# Changing a nanobody against a Myb/SANT-like protein

The target is a Myb/SANT-like domain-containing protein from Kingdonia uniflora.

Target sequence: MPVDKEYPRFFFDQFKVLWFIQQAQYEVDTYGIDGRGMLKLRSFGNIMEKGIQEFQQDVTYRNLRTRWVYLKDMYKTWETLKQLAGEGYDEVTNTFNLTEPRWAEILEVLPKAMRFKFNGLPNREQMTLLFAQI

Starting nanobody, numbered sequentially along the chain: QVQLQESGGGLVQPGGSLRLSCAASGSDIDDYPVGWYRQAPGKQREQVATINLDGETAYADSVKGRFTISRDNAKNTVYLQMNSLKPEDTAVYYCNAREIDDSGKEYESWGQGTQVTVSS

Here is the predicted structure of the unmutated complex.
């Protein structure tokens, strides 16, 4: 489908991120992923088409590919942090109960975990379903 | 690969304000983390402020409460609002984008920099 300059530029918000996770889950369930841990090219195409129809915005392959890699990296970082935190992770609140010295130790080896110091993984259930087996 | 162009630097008196702009081309500014860095003569380049894909921001302690990073997706531009400027804020300010390739490997793109000088 040719890109039409008349469509406004697509950009994510919280709603569209969840929407993308849900579409990606369907695609993974249906077609699997490639050997590099990416959605297949056909799956990105399917989501692009649905996104253009749903949002009337210029959804591109780069928009979706970059978001996929970002979400996957965020999940893997969160998963590693849970392992380092052990019993410090509170599954009820989706937060980490760690001392400041322990945070400093963790952040030296996993600086990306800083984003989880005060907040858990956004869309935790959907993200886990999507990325735990990848 | 994104191309970054900074603007808005200049000479300002202590206590003054400036707004820096980082205009992106070649990719969408909200598809990757963007940051402002600065380098004073004889010092190492340091991180000043960052904004991620979800709009979450982080600041160096030395600028918290005085500087604000923001993003305007429609203009494909990231801003740094600098208030209550001090002589120690004098530096070249650089915009940085941390893109991710198809294999998930990060790579950085830098602008040319814009000079900020704070002196009486």
């Amino acid at each position: 489908m040719p890109v039409d300059k008349e469509y406004p530029r697509f950009f994510f918000d919280q709603f569209k991120v969840l929407w993308f996770i849900q579409q990606a889950q369907y695609e993974v369930d249906t077609y699997g992923i490639d050997g590099r841990g990416m959605l297949k090219l056909r799956s990105f195409g399917n989501i692009m088409e649905k996104g253009i129809q749903e949002f009337q915005q210029d959804v591109t392959y780069r928009n979706l590919r970059t978001r996929w890699v970002y979400l996957k990296d965020m999940y893997k970082t969160w998963e590693t942090l849970k392992q380092l935190a052990g019993e410090g992770y509170d599954e009820v609140t989706n937060t980490f109960n760690l001392t400041e010295p322990r945070w400093a130790e963790i952040l030296e080896v996993l600086p990306k975990a800083m984003r989880f110091k005060f907040n858990g993984l956004p869309n935790r259930e959907q993200m886990t379903l999507l990325f735990a087996q990848i | 690969q994104v191309q970054l162009q900074e603007s808005g630097g200049g000479l300002v008196q202590p206590g003054g304000s400036l707004r820096l702009s980082c205009a992106a081309s070649g990719s969408d500014i909200d598809d990757y983390p963007v940051g402002w860095y600065r380098q004073a003569p004889g010092k190492q380049r340091e991180q000043v402020a960052t904004i991620n894909l979800d709009g979450e921001t982080a600041y160096a302690d030395s600028v918290k409460g005085r500087f604000t990073i923001s993003r305007d997706n429609a203009k494909n531009t990231v801003y740094l609002q600098m208030n209550s400027l001090k002589p120690e804020d004098t530096a070249v300010y650089y915009c940085n984008a941390r893109e991710i390739d198809d294999s998930g490997k990060e790579y950085e793109s830098w602008g040319q920099g814009t000079q900020v000088t704070v002196s009486s």

All structures and binding outcomes here are computational predictions, and none has been measured.

## Variant 1

Q: Does changing the binder's leucine 53 to phenylalanine, in CDR2, strengthen its hold on the target?

A: No, predicted binding gets weaker. Leu53 rests against the target's Arg67 and Tyr70, whereas the Phe53 binder cannot be placed reliably. A rigid aromatic ring may be too bulky here, and Leu53 stays.

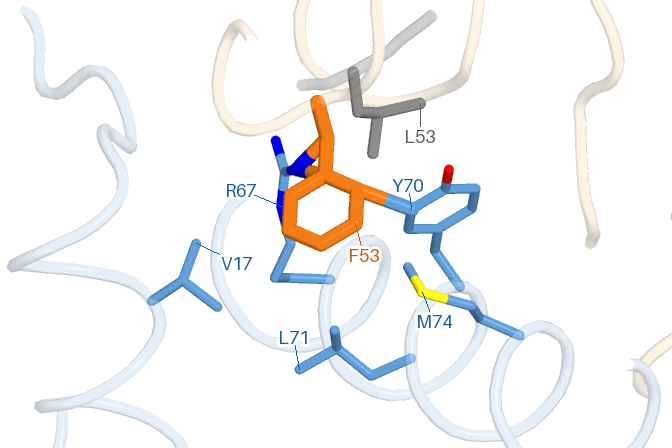
Leucine 53 to phenylalanine, with the old side chain gray, the new one orange, and target residues including Arg67 and Tyr70 blue. Here and below, any dashes link polar atoms that lie close in one sampled model; the text counts only contacts that most of the models share.

## Variant 2

Q: Does isoleucine 100 to leucine, in CDR3, give the target a stronger partner than the running best?

A: Yes, a stronger partner is predicted. Ile100 touches the target's Val69 and makes a backbone hydrogen bond to its Arg65. Leu100 gives up that bond but lies against both Val69 and Asp73, while binder Asp31 gains a hydrogen bond to target Thr66. Branching farther from the backbone probably suits this helix surface better. Leu100 is carried forward.

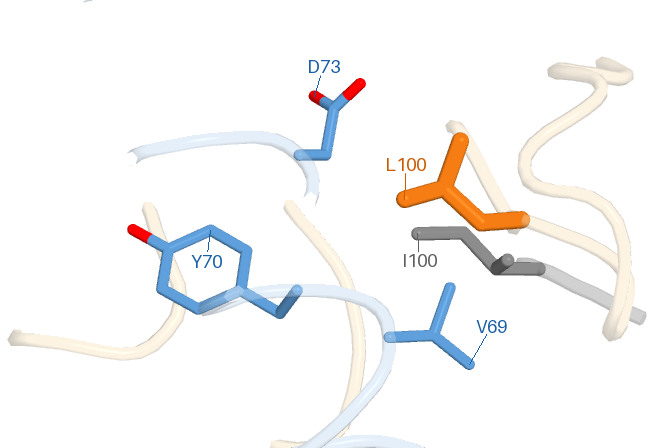
Isoleucine 100 to leucine, beside target Val69, Tyr70 and Asp73.

## Variant 3

Q: Suppose the change glutamate 56 to valine were present in CDR2. Would this be a poorer binder?

A: Yes, it is predicted to be poorer. Glu56 forms a salt bridge with target Arg115, while Val56 finds no lasting contact. Binder Asp54 also loses its bridge to that arginine, and binder Asp31 its bond to target Thr66. This design seems to need the charge at 56 to engage Arg115, and the change is dropped.

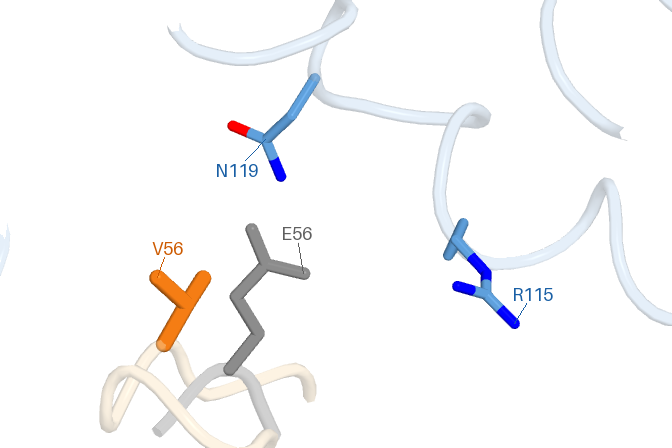
Glutamate 56 to valine, near target Arg115 and Asn119.

## Variant 4

Q: Do aspartate 31 to alanine in CDR1, asparagine 52 to methionine in CDR2 and leucine 100 to isoleucine together cost any binding?

A: Yes, the predicted loss is large. In the running best, Asp31 bonds to target Thr66, Asn52 grazes target Tyr70 and Arg115, and Leu100 meets target Val69 and Asp73. The variant has no dependable binding arrangement. It removes a hydrogen-bonding group and reverses an earlier gain, but no single change can take the blame, and none is kept.

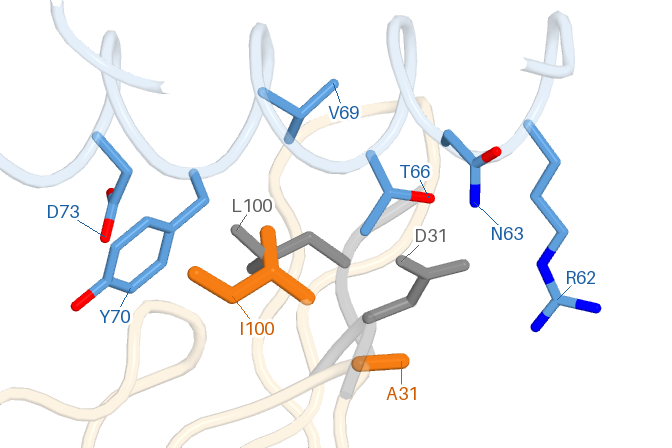
Leucine 100 to isoleucine and aspartate 31 to alanine, with target Thr66, Val69 and Asp73.

## Variant 5

Q: Does leucine 53 to aspartate make this a weaker binder?

A: Yes, far weaker in the prediction. With Asp53, the binder has no clear position on the target. An acid might seem a match for target Arg67, but it sacrifices the nonpolar surface that leucine lays against that residue and Tyr70, which probably matters more. Leu53 stays.

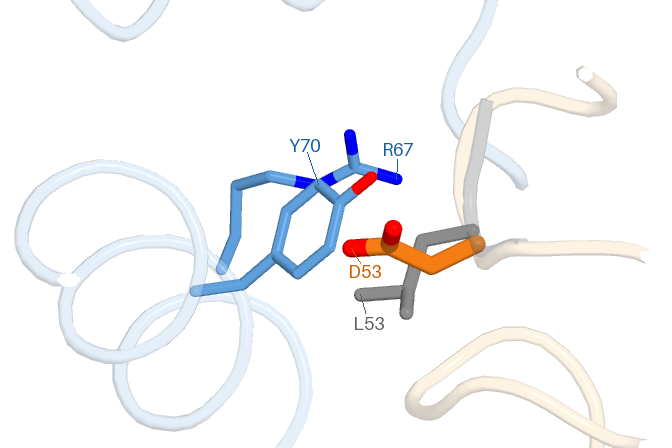
Leucine 53 to aspartate, overlaid on the earlier design's pose beside target Arg67 and Tyr70.

## Variant 6

Q: Which direction does binding move with aspartate 31 to threonine?

A: Predicted binding stays about flat. Thr31 still touches target Thr66 but lacks aspartate's hydrogen bond to it. Bonds from binder Asp28 to target Asn63 and from binder Asn76 to target Arg9 also disappear, suggesting that these bonds add little. The running best keeps Asp31.

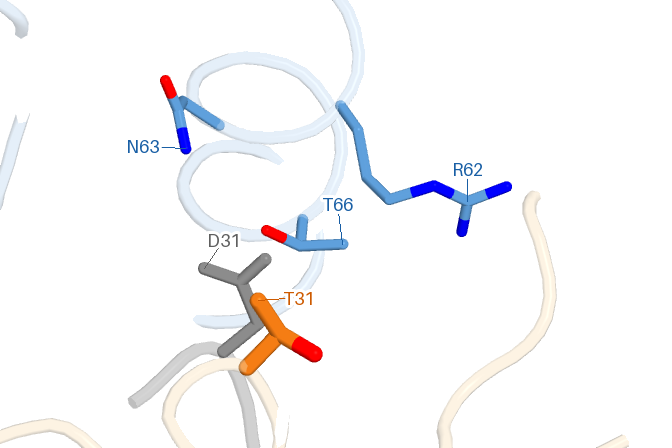
Aspartate 31 to threonine, near target Arg62, Asn63 and Thr66.

## Variant 7

Q: Does leucine 53 to tyrosine tighten the binder's hold?

A: No, computed binding gets much weaker. Leucine's contacts with target Arg67 and Tyr70 give way to an uncertain placement of the whole binder. Together with phenylalanine and aspartate, this points to a site suited to a medium-sized nonpolar side chain. Leu53 is retained.

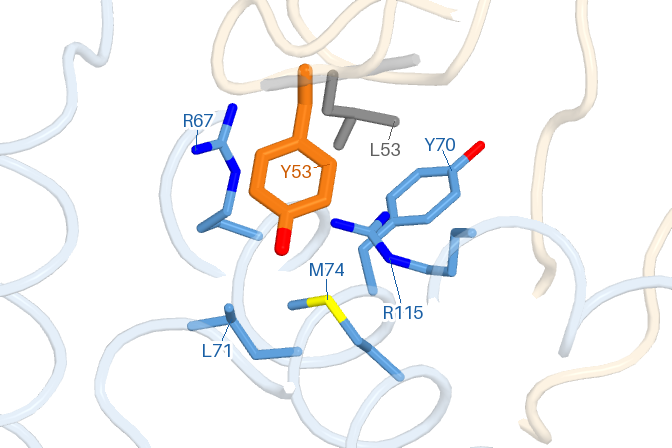
Leucine 53 to tyrosine, among target Arg67, Tyr70, Leu71 and Met74.

## Variant 8

Q: Does glutamate 56 to glycine give the target a stronger partner?

A: No, a weaker one is predicted, with no settled position on the target. Glycine cannot form glutamate's salt bridge to target Arg115 and may also loosen the loop. As with valine, removing an acid here appears costly in this design, so Glu56 stays.

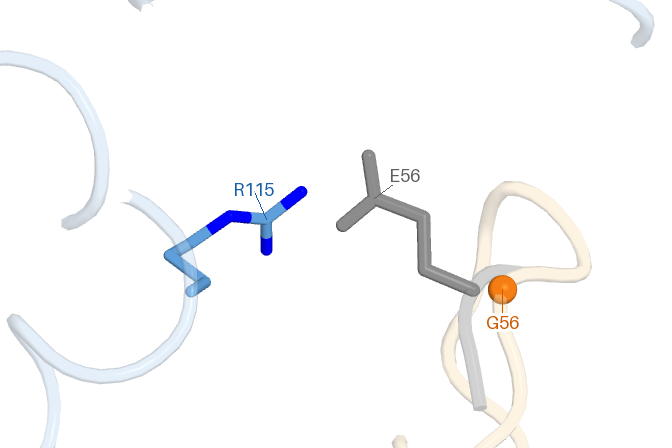
Glutamate 56 to glycine, beside target Arg115.

## Variant 9

Q: Suppose we change asparagine 52 to glutamine. Would the binder be poorer?

A: Yes, it is expected to be far poorer. Asn52 only brushes target Tyr70 and Arg115, yet Gln52 leaves no trustworthy model of the complex. Such light contacts do not explain the loss, though room for a longer side chain may be limited. The change is discarded.

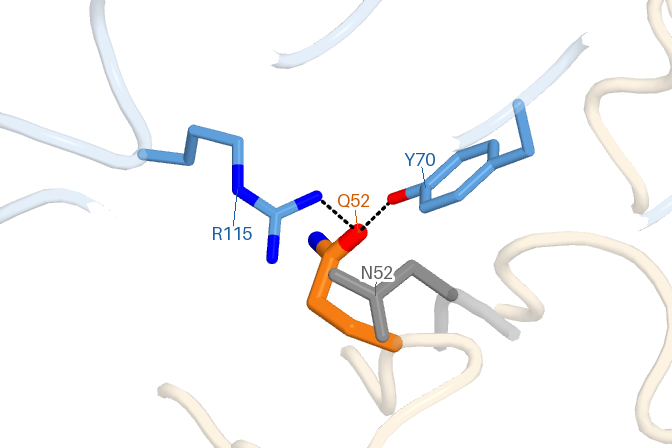
Asparagine 52 to glutamine, near target Tyr70 and Arg115.

## Variant 10

Q: Does glutamate 99 to leucine, in CDR3, cost anything in binding?

A: Yes, predicted binding falls. Glu99 pairs with target Arg62, and with Leu99 the binder's position becomes uncertain. The likely reason is that a hydrocarbon side chain cannot balance arginine's positive charge. Glu99 stays.

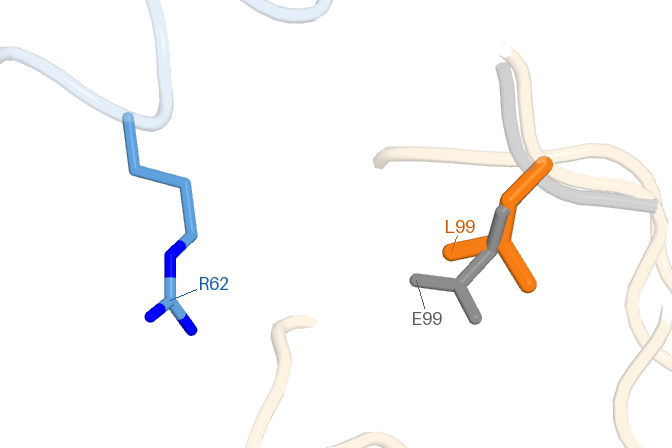
Glutamate 99 to leucine, beside target Arg62.

## Variant 11

Q: Do asparagine 52 to methionine, arginine 98 to histidine and leucine 100 to isoleucine together weaken the binder?

A: Yes, it is predicted to be much weaker, and no convincing complex emerges. Arg98, in CDR3, has no stable target contact to lose. The other changes, which face target Tyr70 and Val69, are shared with variant 4. That casts suspicion on them without separating their effects, and the running best stands.

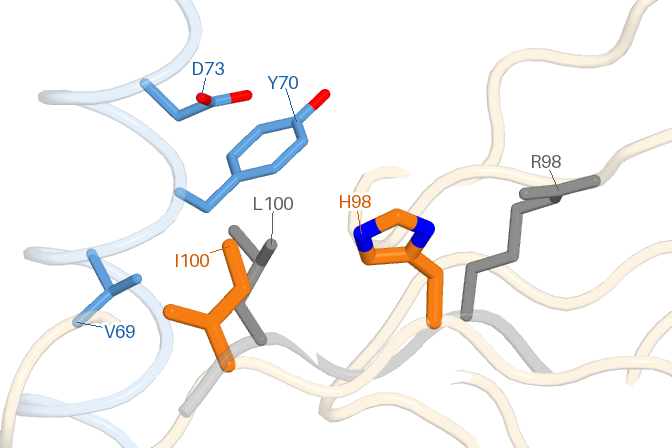
Leucine 100 to isoleucine and arginine 98 to histidine, with target Val69, Tyr70 and Asp73.

## Variant 12

Q: Which way does binding move with aspartate 31 to glutamate, asparagine 52 to aspartate and, in CDR3, tyrosine 107 to glutamate?

A: Upward, in the prediction. Glu31 still touches target Thr66, but trades the hydrogen bond there for one to Asn63 and a salt bridge to Arg62. Asp52 turns asparagine's glancing contacts into a hydrogen bond with target Tyr70 and a salt bridge with Arg115. Position 107 has no steady contact before or after.

Elsewhere, binder Tyr32 bonds to target Arg62, the Leu100 backbone bonds to target Arg65, and binder Glu106 pairs with target Lys112. Binder Glu56 loses its bridge to Arg115, and binder Asn76 its bond to target Arg9. Extra negative charge plausibly suits this basic surface, though no change earns the credit alone. All three are carried forward.

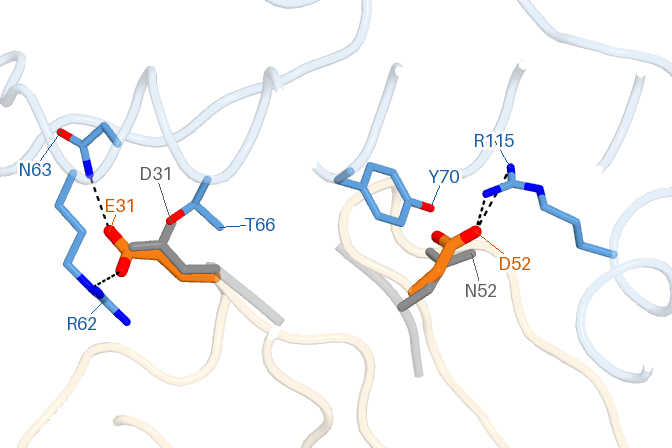
Aspartate 31 to glutamate and asparagine 52 to aspartate, with target Arg62, Asn63, Thr66, Tyr70 and Arg115.

## Variant 13

Q: Do aspartate 28 to phenylalanine in CDR1, glutamate 31 to aspartate and leucine 100 to isoleucine strengthen the hold?

A: No, modelled binding weakens. Phe28 touches target Arg9 without aspartate's salt bridge, and the shorter Asp31 no longer pairs with target Arg62. Ile100 still meets target Val69 and Asp73 but loses the backbone bond to Arg65. New packing by binder Tyr32 and Asp54 apparently fails to offset the combined losses, and the changes are dropped.

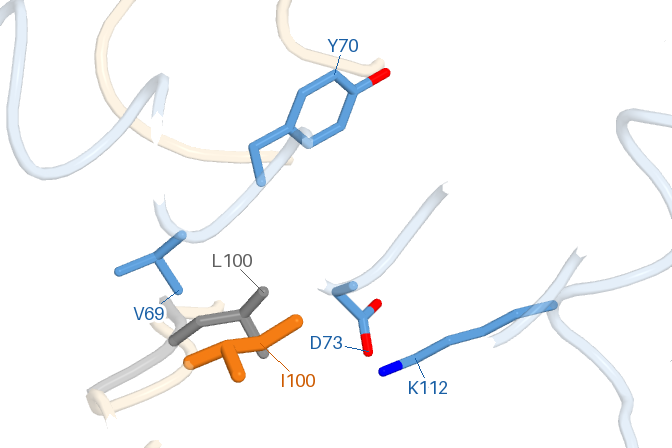
Leucine 100 to isoleucine, with target Val69, Tyr70, Asp73 and Lys112.

## Variant 14

Q: Suppose we combine aspartate 28 to threonine, glutamate 31 to glutamine and, in CDR3, aspartate 102 to glutamate. Would the binder be poorer?

A: Yes, far poorer by prediction, and its placement is unresolved. Neutral side chains replace the acids paired with target Arg9 and Arg62, while the acid that meets target Met38 and Arg65 grows longer. Lost charge pairing is a plausible cause, but the changes are not tested separately. None is kept.

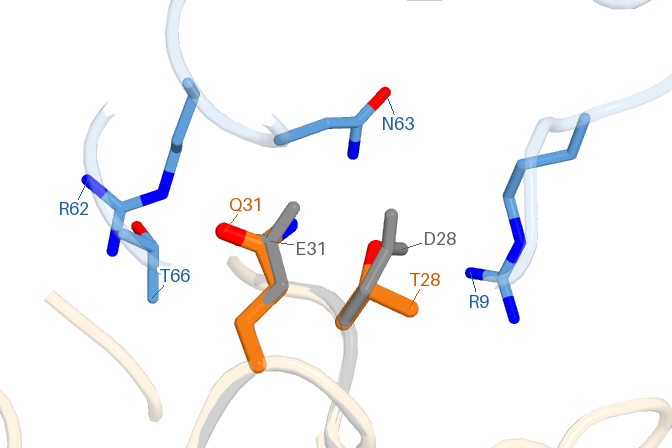
Aspartate 28 to threonine and glutamate 31 to glutamine, overlaid on the earlier design's pose with target Arg9, Arg62, Asn63 and Thr66.

## Variant 15

Q: Does glutamate 56 to valine cost the present running best any binding?

A: No, it gains predicted binding. Glu56 now only skims target Arg115 and Asn119, whereas Val56 settles against Arg115. In variant 3 the same change removes a salt bridge. Here binder Asp52 supplies one, which probably frees position 56 for nonpolar contact. Val56 is carried forward.

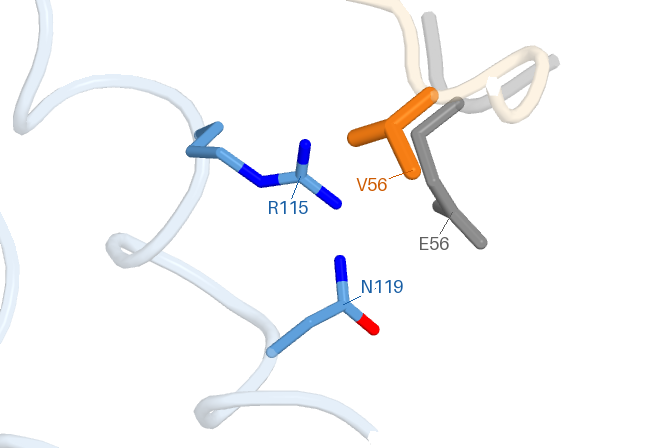
Glutamate 56 to valine, beside target Arg115 and Asn119.

## Variant 16

Q: Does aspartate 102 to threonine make the binder weaker?

A: Not weaker, just about equivalent in the prediction. Thr102 keeps the contact with target Met38 but loses the salt bridge to Arg65, and binder Leu100 loses its backbone bond to that arginine. These polar links appear dispensable, perhaps because water competes for them. Asp102 stays.

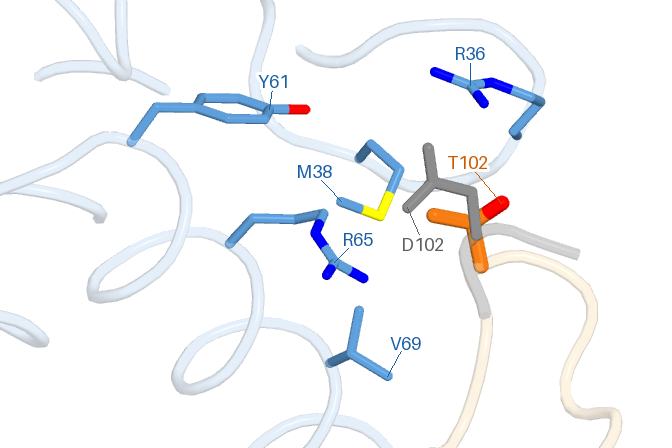
Aspartate 102 to threonine, near target Arg36, Met38 and Arg65.

## Variant 17

Q: Which direction does binding move with proline 33 to threonine, in CDR1?

A: Predicted binding moves upward. Neither side chain touches the target consistently, and the variant loses binder Leu53's contact with target Arg67 and a bridge from binder Glu99 to target Arg65. The contacts do not explain the gain, although replacing proline may let the loop adjust. Thr33 is kept.

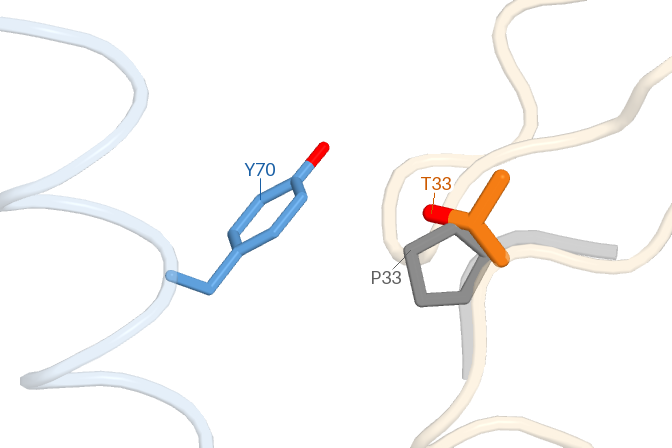
Proline 33 to threonine, with target Tyr70.

## What this target wants from a binder

The overall best is variant 17, which has a confidently modelled interface and is predicted to bind far better than the start. It carries Glu31, Thr33, Asp52, Val56, Leu100 and Glu107.

Final sequence: QVQLQESGGGLVQPGGSLRLSCAASGSDIDEYTVGWYRQAPGKQREQVATIDLDGVTAYADSVKGRFTISRDNAKNTVYLQMNSLKPEDTAVYYCNARELDDSGKEEESWGQGTQVTVSS

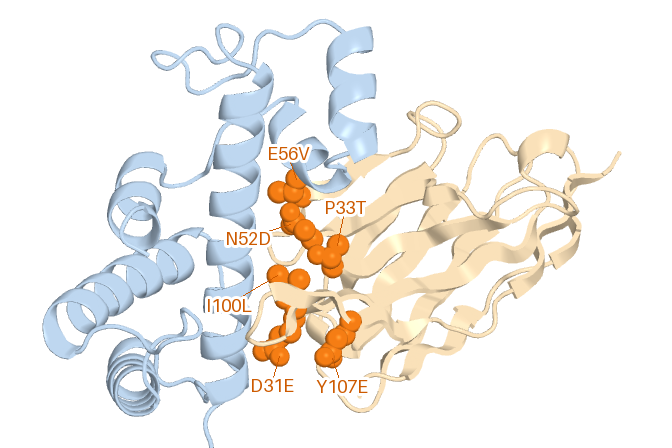
The final complex, with the target pale blue, the binder pale orange and the side chains that differ from the start as orange spheres.

The predictions favor acids placed to meet the target's basic residues. Binder Asp28 and Asp30 pair with target Arg9, binder Glu31 and Glu99 with target Arg62, and binder Glu106 with target Lys112. Binder Asp52 and Asp54 engage the target's Tyr70 and Arg115, and Asp54 also reaches target Arg67. Binder Asp102 meets target Arg36 and Arg65, though threonine serves about as well where tried.

Among these charges, the predictions favor leucine at binder position 53, against target Tyr70, and at 100, against target Val69 and Asp73. They prefer threonine to proline at 33, and valine at 56 only in the design where Asp52 already pairs with target Arg115. They argue against aromatic rings or aspartate at 53, longer neutral side chains at 52, and removing the acid at 99. Less certainly, since those changes come in combinations, they also argue against neutralizing positions 28 and 31.